# Side-chain replacements in a minibinder against YedF

The target is YedF, a bacterial sulfurtransferase-like protein of selenium metabolism. The site spans a helix rich in acidic residues, neighbouring strands and several loops, including the N-terminus.

Target sequence: MKQNVFLVVSTDAMGKEEEIGKIVIKNFFETIKATKGIPHTIFFLNAGVKLTTVNKEMISILKEIESMGAEIYSCGTCLEYYNLESKLMVGHRGASTQVVEAFDEFKKVIWV

Starting binder, 76 residues: SLSVKEVLDRQEAVMNKPESKELQKVYREIMLENFKDAHDVMRFYSIFWEMKFEFKKKGGSAEEFKKAFEKVVKAQ

A model of the two together, with the target as the first chain:
């Protein structure tokens, strides 16, 4: 358990290469699950909100991670931009103030 | 599978600043009084961060925060 880690996920594909980037981000979360290195909070913004709404495979993985104790949030403004407000399938609606204020409270804020 | 208590304990353990600790205790009281499902505690927490930011800006008291947050919970 990574009790004092706030993880920001700003993409649905790691790196510039979309196809391999989607494989890498899936493997990243599979590894988090497998090692039980669960961040305290995972906050999705920008294209990352697709992982909590429309990517069925990732939704399944993230539901397991949530059941292991992670608090999961998706940026409300980003959900609105993509017309995904009613499509959130894991976690809860969040706000960017959560991210900015996390700089003052969490020991590690990690951005991917 | 986390309980309300477990979620609140984990949220409180993160807080560093004295004012944040004070407001987190208020949040704990309101959540325990109103909810038995940890998902309710998680869904209100983004609002907690927003209101904490606003109250720090204007210098509002913990009692004013409690009254304002209780209204938010009742409206939901």
């Amino acid at each position: 358990m990574k009790q004092n880690v706030f993880l920001v996920v700003s993409t649905d594909a790691m790196g510039k290469e979309e196809e391999i980037g989607k494989i890498v981000i899936k493997n990243f979360f599979e590894t988090i699950k497998a090692t039980k290195g669960i961040p305290h909070t995972i906050f999705f913004l920008n294209a990352g909100v697709k992982l909590t709404t429309v990517n069925k495979e990732m939704i399944s993985i993230l539901k397991e991670i949530e059941s292991m104790g992670a608090e999961i949030y998706s940026c409300g403004t980003c959900l609105e931009y993509y017309n995904l407000e009613s499509k959130l399938m894991v976690g809860h609606r969040g706000a960017s103030t959560q991210v900015v204020e996390a700089f003052d409270e969490f020991k590690k804020v990690i951005w991917v | 599978s986390l309980s309300v208590k477990e979620v609140l304990d984990r949220q409180e353990a993160v807080m560093n600043k004295p004012e944040s600790k004070e407001l987190q205790k208020v949040y704990r009281e309101i959540m325990l009084e109103n909810f038995k499902d940890a998902h309710d505690v998680m869904r209100f927490y983004s609002i907690f961060w927003e209101m904490k930011f606003e109250f720090k800006k204007k210098g509002g008291s913990a009692e004013e925060f409690k009254k304002a947050f209780e209204k938010v919970v009742k409206a939901q």

All structures and effects described here come from computation, with no experimental measurement. Each trial makes replacements in the reference, the best binder so far, and is compared with it.

## The binder's N-terminus and helix 3

Trial 1 changes leucine 2 to arginine and arginine 43 to isoleucine, and ranks far worse. Arg2 keeps leucine's contact with target Gly69 and adds a hydrogen bond to its backbone. Ile43, however, hardly reaches target His92, where arginine rested, and binder Lys56 loses its salt bridge to target Glu101. These losses may outweigh the new bonds.

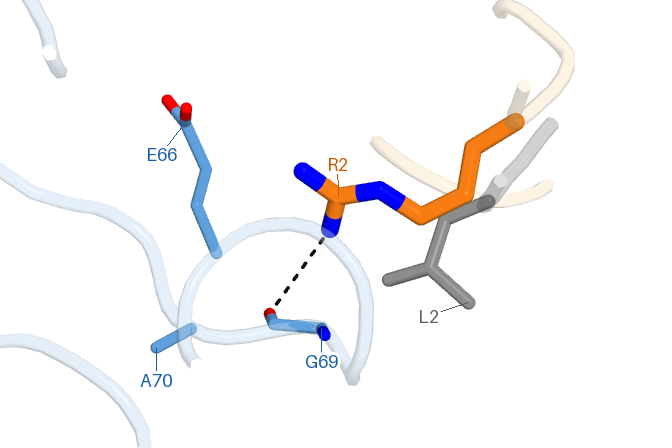
Leucine 2 (gray) to arginine (orange), with target Glu66, Gly69 and Ala70 in blue. Here and below, any dashes link polar atoms that lie close in one sampled model; a bond that most other predictions lack is treated as absent in the text.

Trial 2, arginine 43 to aspartate with serine 46 to asparagine, gives a large predicted loss. Asp43 hydrogen-bonds to target His92 in place of arginine's packing. Asn46 lies against target Gly94 and Ala95 but lacks serine's hydrogen bond to the backbone of target Arg93. Either exchange could be costly.

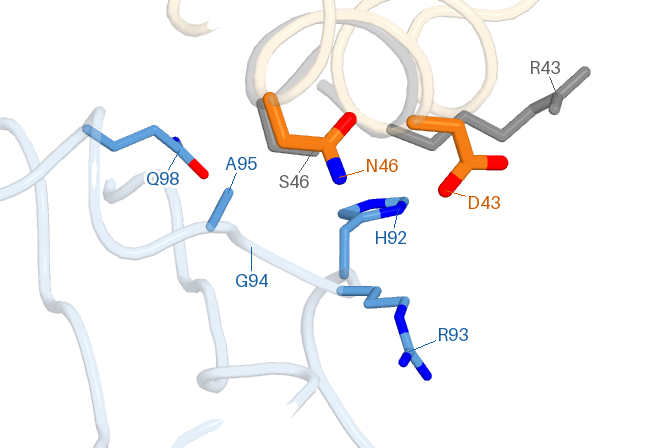
Serine 46 to asparagine and arginine 43 to aspartate, with target His92 through Ala95.

Trial 3 changes leucine 2 to isoleucine and glutamate 50 to valine, and is predicted to stabilize the complex. Ile2 only grazes target Gly69, while position 50 shifts its contact from target Ala95 to Thr97. Binder Lys52 gains a salt bridge to target Glu105. Removing a negative charge near the acidic helix plausibly helps, although neither replacement is tested alone. Both enter the reference.

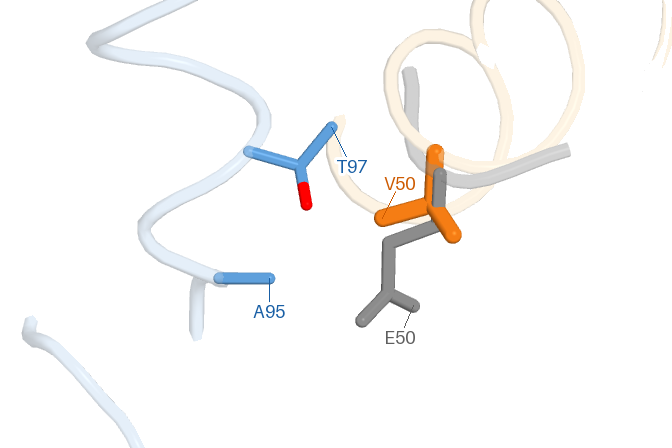
Glutamate 50 to valine, with target Ala95 and Thr97.

## Helices 1 and 3 against the target's strands and loops

Trial 4, valine 7 to glutamate with arginine 43 to tyrosine, ranks far worse. The variant cannot be placed reliably on the target, so its contacts are unknown. Val7 sits at the edge of target Glu71, which might repel another carboxylate, and a rigid tyrosine may not reproduce arginine's fit on target His92.

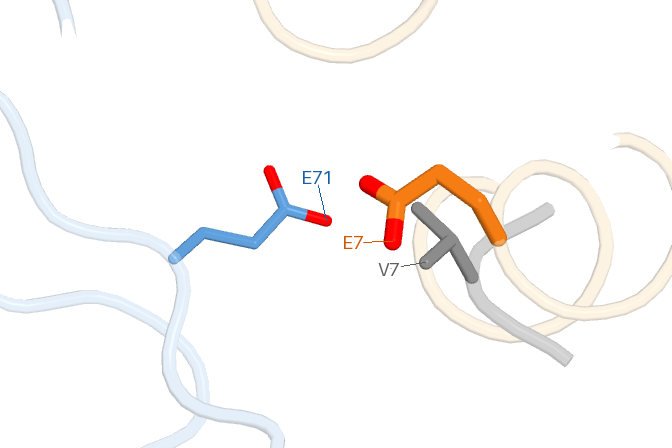
Valine 7 to glutamate, with target Glu71.

Trial 5 changes valine 14 to glutamate and tyrosine 45 to serine, and predicted affinity is much lower. No dependable model of the complex emerges. In the reference, Val14 nestles among target His40, Glu105 and Phe106, a partly aromatic, partly acidic setting likely to disfavor glutamate. Tyr45 only brushes target Glu71 and Tyr73, though its ring could support the binder's own fold.

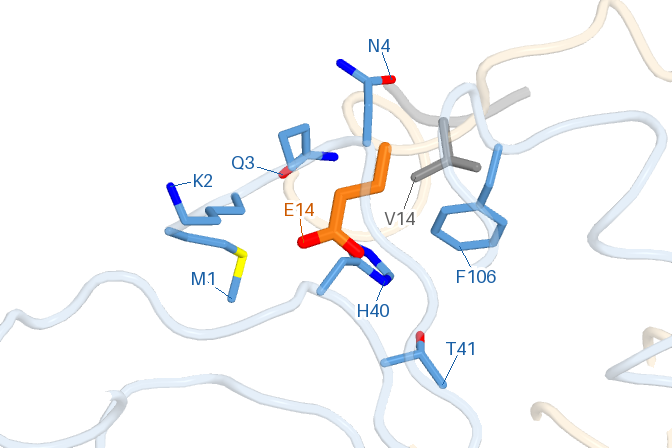
Valine 14 to glutamate, overlaid on the reference pose, with target Asn4, His40 and Phe106.

Trial 6, valine 14 to isoleucine with serine 46 to aspartate, is predicted to destabilize the complex. Ile14 stays against target His40 and Phe106 but trades Glu105 for Asn4. Where Ser46 meets target Tyr73 and Gly94 in the current reference, Asp46 meets target Arg93, Gly94 and Ala95. Holding a charge against this stretch may be unfavorable.

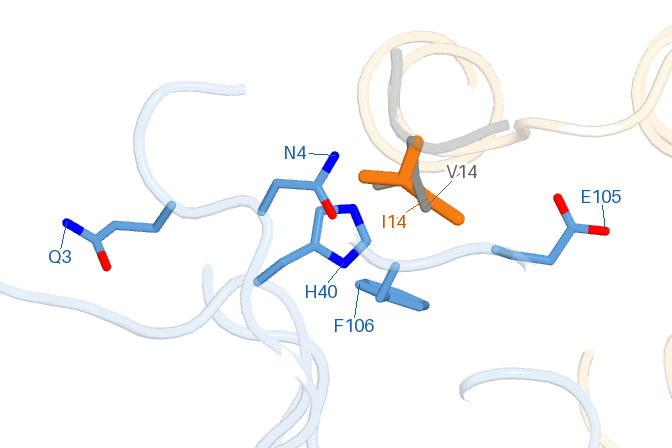
Valine 14 to isoleucine, with target Asn4, His40, Glu105 and Phe106.

## Around the target's acidic helix

Trial 7 changes lysine 17 to arginine and histidine 39 to isoleucine, for a large predicted loss. Arg17 keeps the salt bridge to target Asp104, but the packing there and the backbone hydrogen bond to target Glu105 disappear. Ile39 still touches target His92, without histidine's hydrogen bond to it or contact with target Glu66. The missing polar bonds may explain the drop.

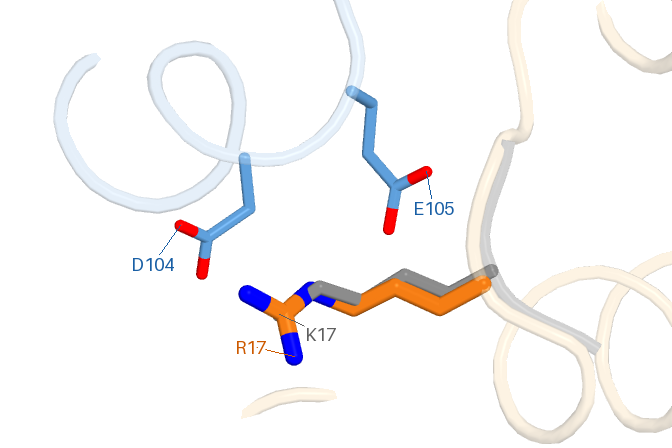
Lysine 17 to arginine, with target Asp104 and Glu105.

Trial 8, methionine 15 to glutamate with phenylalanine 53 to arginine, ranks far worse, and its placement is uncertain. Met15 rests on target Glu105, so glutamate would probably bring like charges together. Arginine might pair with target Glu101, but it removes the ring that covers that residue and target Thr97.

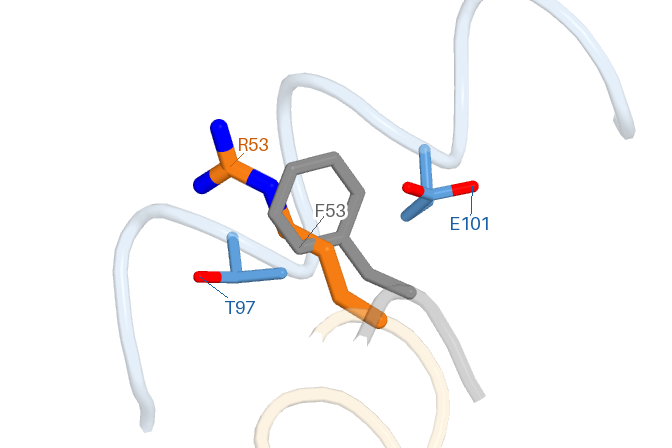
Phenylalanine 53 to arginine, with target Thr97 and Glu101.

## Helix 1 beside target His40 and Glu71

Trial 9 changes glutamine 11 to asparagine and valine 14 to isoleucine, and predicted affinity is essentially unchanged. Asn11 preserves the hydrogen bond to target Glu71 and adds another to target His40. Ile14 keeps valine's contacts and extends to target Gln3 and Asn4, while binder Arg10 loses its backbone hydrogen bond to target His40. The added contacts bring no clear benefit, and the reference stays.

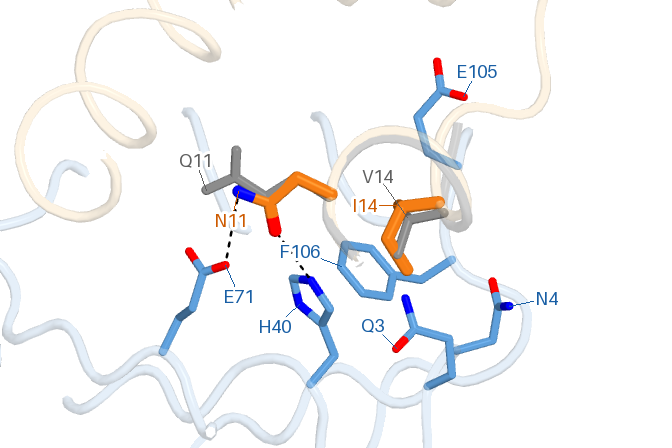
Valine 14 to isoleucine and glutamine 11 to asparagine, with target Gln3, Asn4, His40 and Glu71.

Trial 10, valine 7 to alanine with glutamine 11 to phenylalanine, is predicted to destabilize the complex severely. No trustworthy arrangement is found. Val7 has little contact to lose, whereas phenylalanine cannot supply glutamine's hydrogen bond to target Glu71, making position 11 the likelier cause.

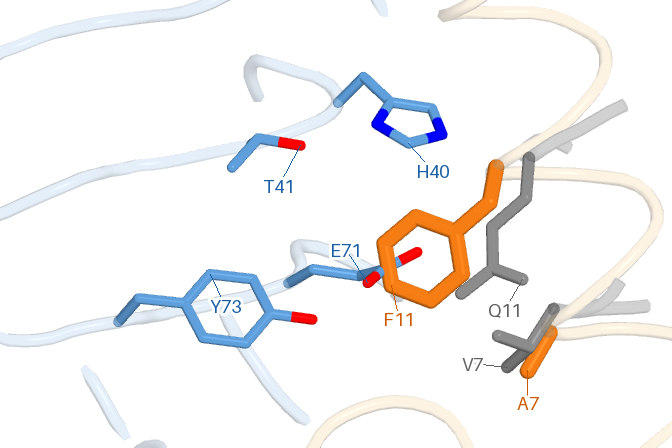
Glutamine 11 to phenylalanine and valine 7 to alanine, overlaid on the reference pose, with target His40, Glu71 and Tyr73.

Trial 11 changes glutamine 11 to leucine and arginine 43 to glutamine, and ranks far worse, with no well-defined binding mode. Leucine is close to glutamine in size but offers target Glu71 no side-chain donor. The shorter Gln43 may also cover target His92 less well than arginine.

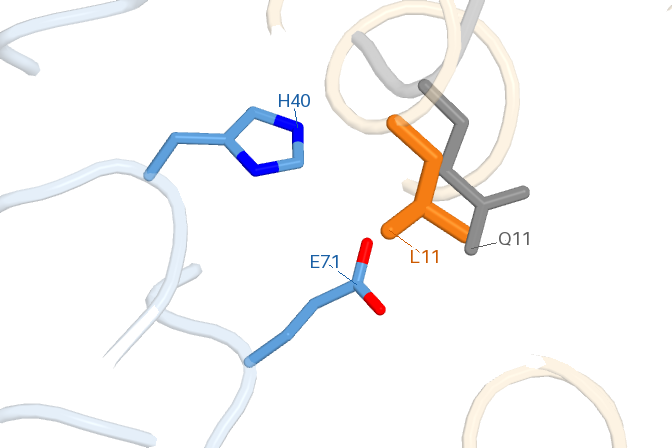
Glutamine 11 to leucine, overlaid on the reference pose, with target His40 and Glu71.

Trial 12, valine 14 to isoleucine with serine 46 to histidine, gives a predicted loss. As in trial 6, Ile14 exchanges target Glu105 for Asn4, and position 46 leaves target Tyr73 to lie along Arg93 through Ala95. Binder Met42 also loses its backbone hydrogen bond to target Tyr73. Since Ile14 is tolerated in trial 9, extra size at 46 is a plausible common cause, more so than charge.

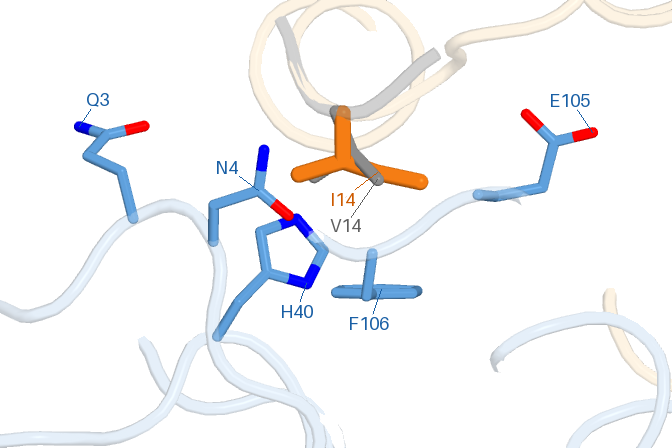
Valine 14 to isoleucine, with target Gln3, Asn4, His40, Glu105 and Phe106.

## The face of helix 3 and its flanking contacts

Trial 13 changes tryptophan 49 to phenylalanine and valine 50 to alanine, and predicted affinity is lower. The smaller ring retains target Gln98 and Glu101 and picks up Thr97, but no longer reaches target Glu105 or Phe106. Ala50 keeps little of valine's contact with target Thr97. Binder Lys17 and Lys52 also lose their bonds to target Glu105, suggesting that bulk here helps seat the surrounding interface.

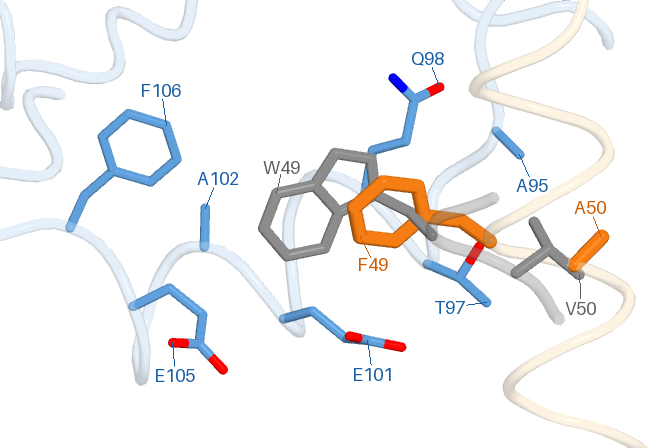
Tryptophan 49 to phenylalanine and valine 50 to alanine, with target Thr97, Gln98, Glu101, Glu105 and Phe106.

Trial 14, glutamine 11 to alanine with serine 20 to valine, brings a large predicted loss and no credible docked structure. In the reference, Gln11 hydrogen-bonds to target Glu71 and Ser20 to target Glu105. Neither new side chain can do so, which may leave those carboxylates poorly partnered.

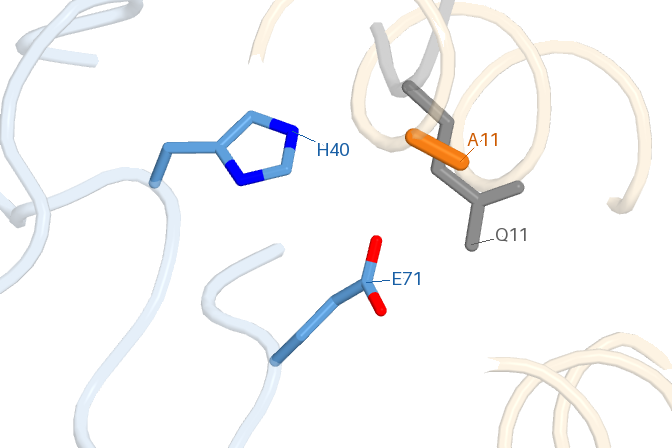
Glutamine 11 to alanine, overlaid on the reference pose, with target His40 and Glu71.

Trial 15, methionine 42 to valine with phenylalanine 53 to histidine, gives a predicted gain. Val42 keeps the contact with target Glu71 and the backbone hydrogen bond to target Tyr73, and now also fits against target Tyr73 and His92. His53 preserves ring contact with target Thr97 and Glu101 while adding a hydrogen bond to the latter. Together these appear to outweigh the lost hydrogen bond from binder His39 to target His92. Both replacements enter the reference.

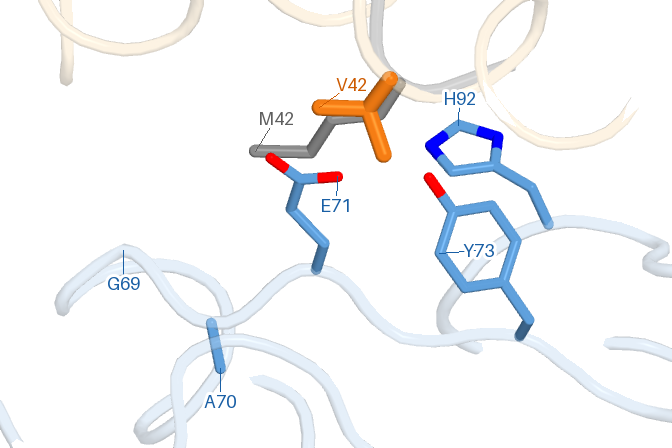
Methionine 42 to valine, with target Glu71, Tyr73 and His92.

Trial 16 changes arginine 43 to leucine and lysine 56 to glutamate, and ranks far worse. The modelled complex is too uncertain to read. Lys56 forms salt bridges with target Glu101 and Asp104, so reversing its charge probably turns attraction into repulsion. Leucine may also forfeit arginine's contact with target His92.

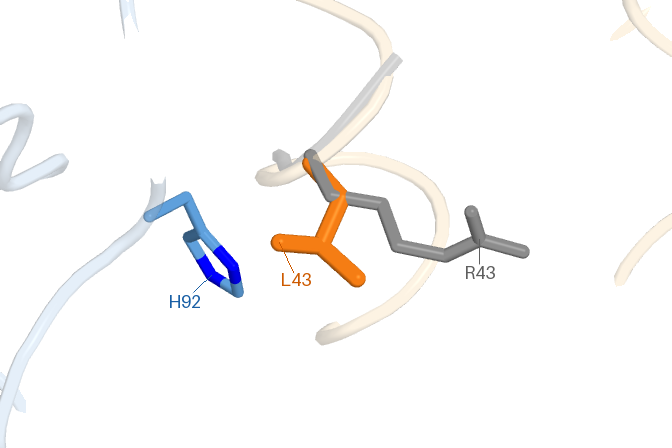
Arginine 43 to leucine, overlaid on the reference pose, with target His92.

Trial 17, lysine 17 to tyrosine with valine 42 to isoleucine, is predicted to destabilize the complex. Tyr17 leans on target Asp104 and Glu105 without lysine's salt bridge or backbone hydrogen bond. Ile42 reproduces valine's contacts, which points to position 17 without proving it responsible.

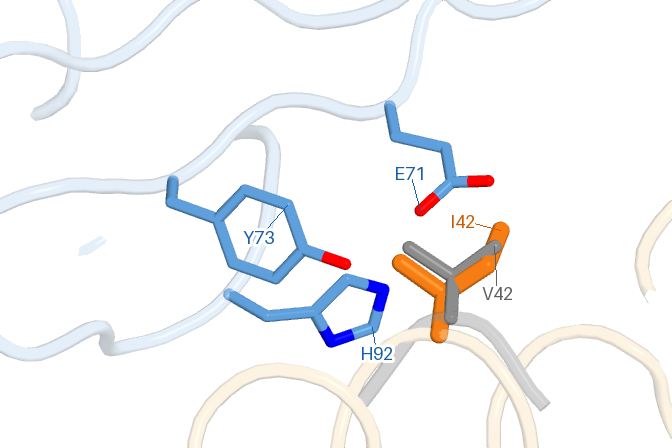
Valine 42 to isoleucine, with target Glu71, Tyr73 and His92.

## The whole interface

The best design comes from trial 15 and differs from the start at Ile2, Val42, Val50 and His53. It ranks far better than the starting binder, and its interface is predicted with confidence.

Final sequence: SISVKEVLDRQEAVMNKPESKELQKVYREIMLENFKDAHDVVRFYSIFWVMKHEFKKKGGSAEEFKKAFEKVVKAQ

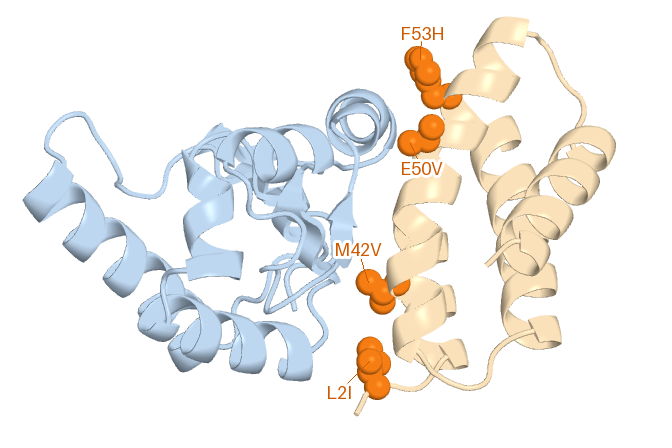
The final complex, with the target pale blue, the binder pale orange and side chains that differ from the start as orange spheres.

The predictions favor a binder that meets YedF's acidic residues with positive charges and hydrogen-bond donors. Binder Lys17, Lys52 and Lys56 form salt bridges along the acidic helix, supported by Ser20 and His53. An amide at binder position 11 serves target Glu71, while binder Arg10 holds the target's N-terminal loop.

For packing, they favor compact branched side chains at binder positions 14, 42 and 50, a broad tryptophan at 49, a small serine at 46, and His39 and Arg43 against target His92.

They disfavor new carboxylates facing the acidic surface, nonpolar side chains in place of hydrogen-bonding ones, extra bulk at 46, and every tested substitute for Arg43. Because the replacements come in pairs, each single-position preference remains an inference.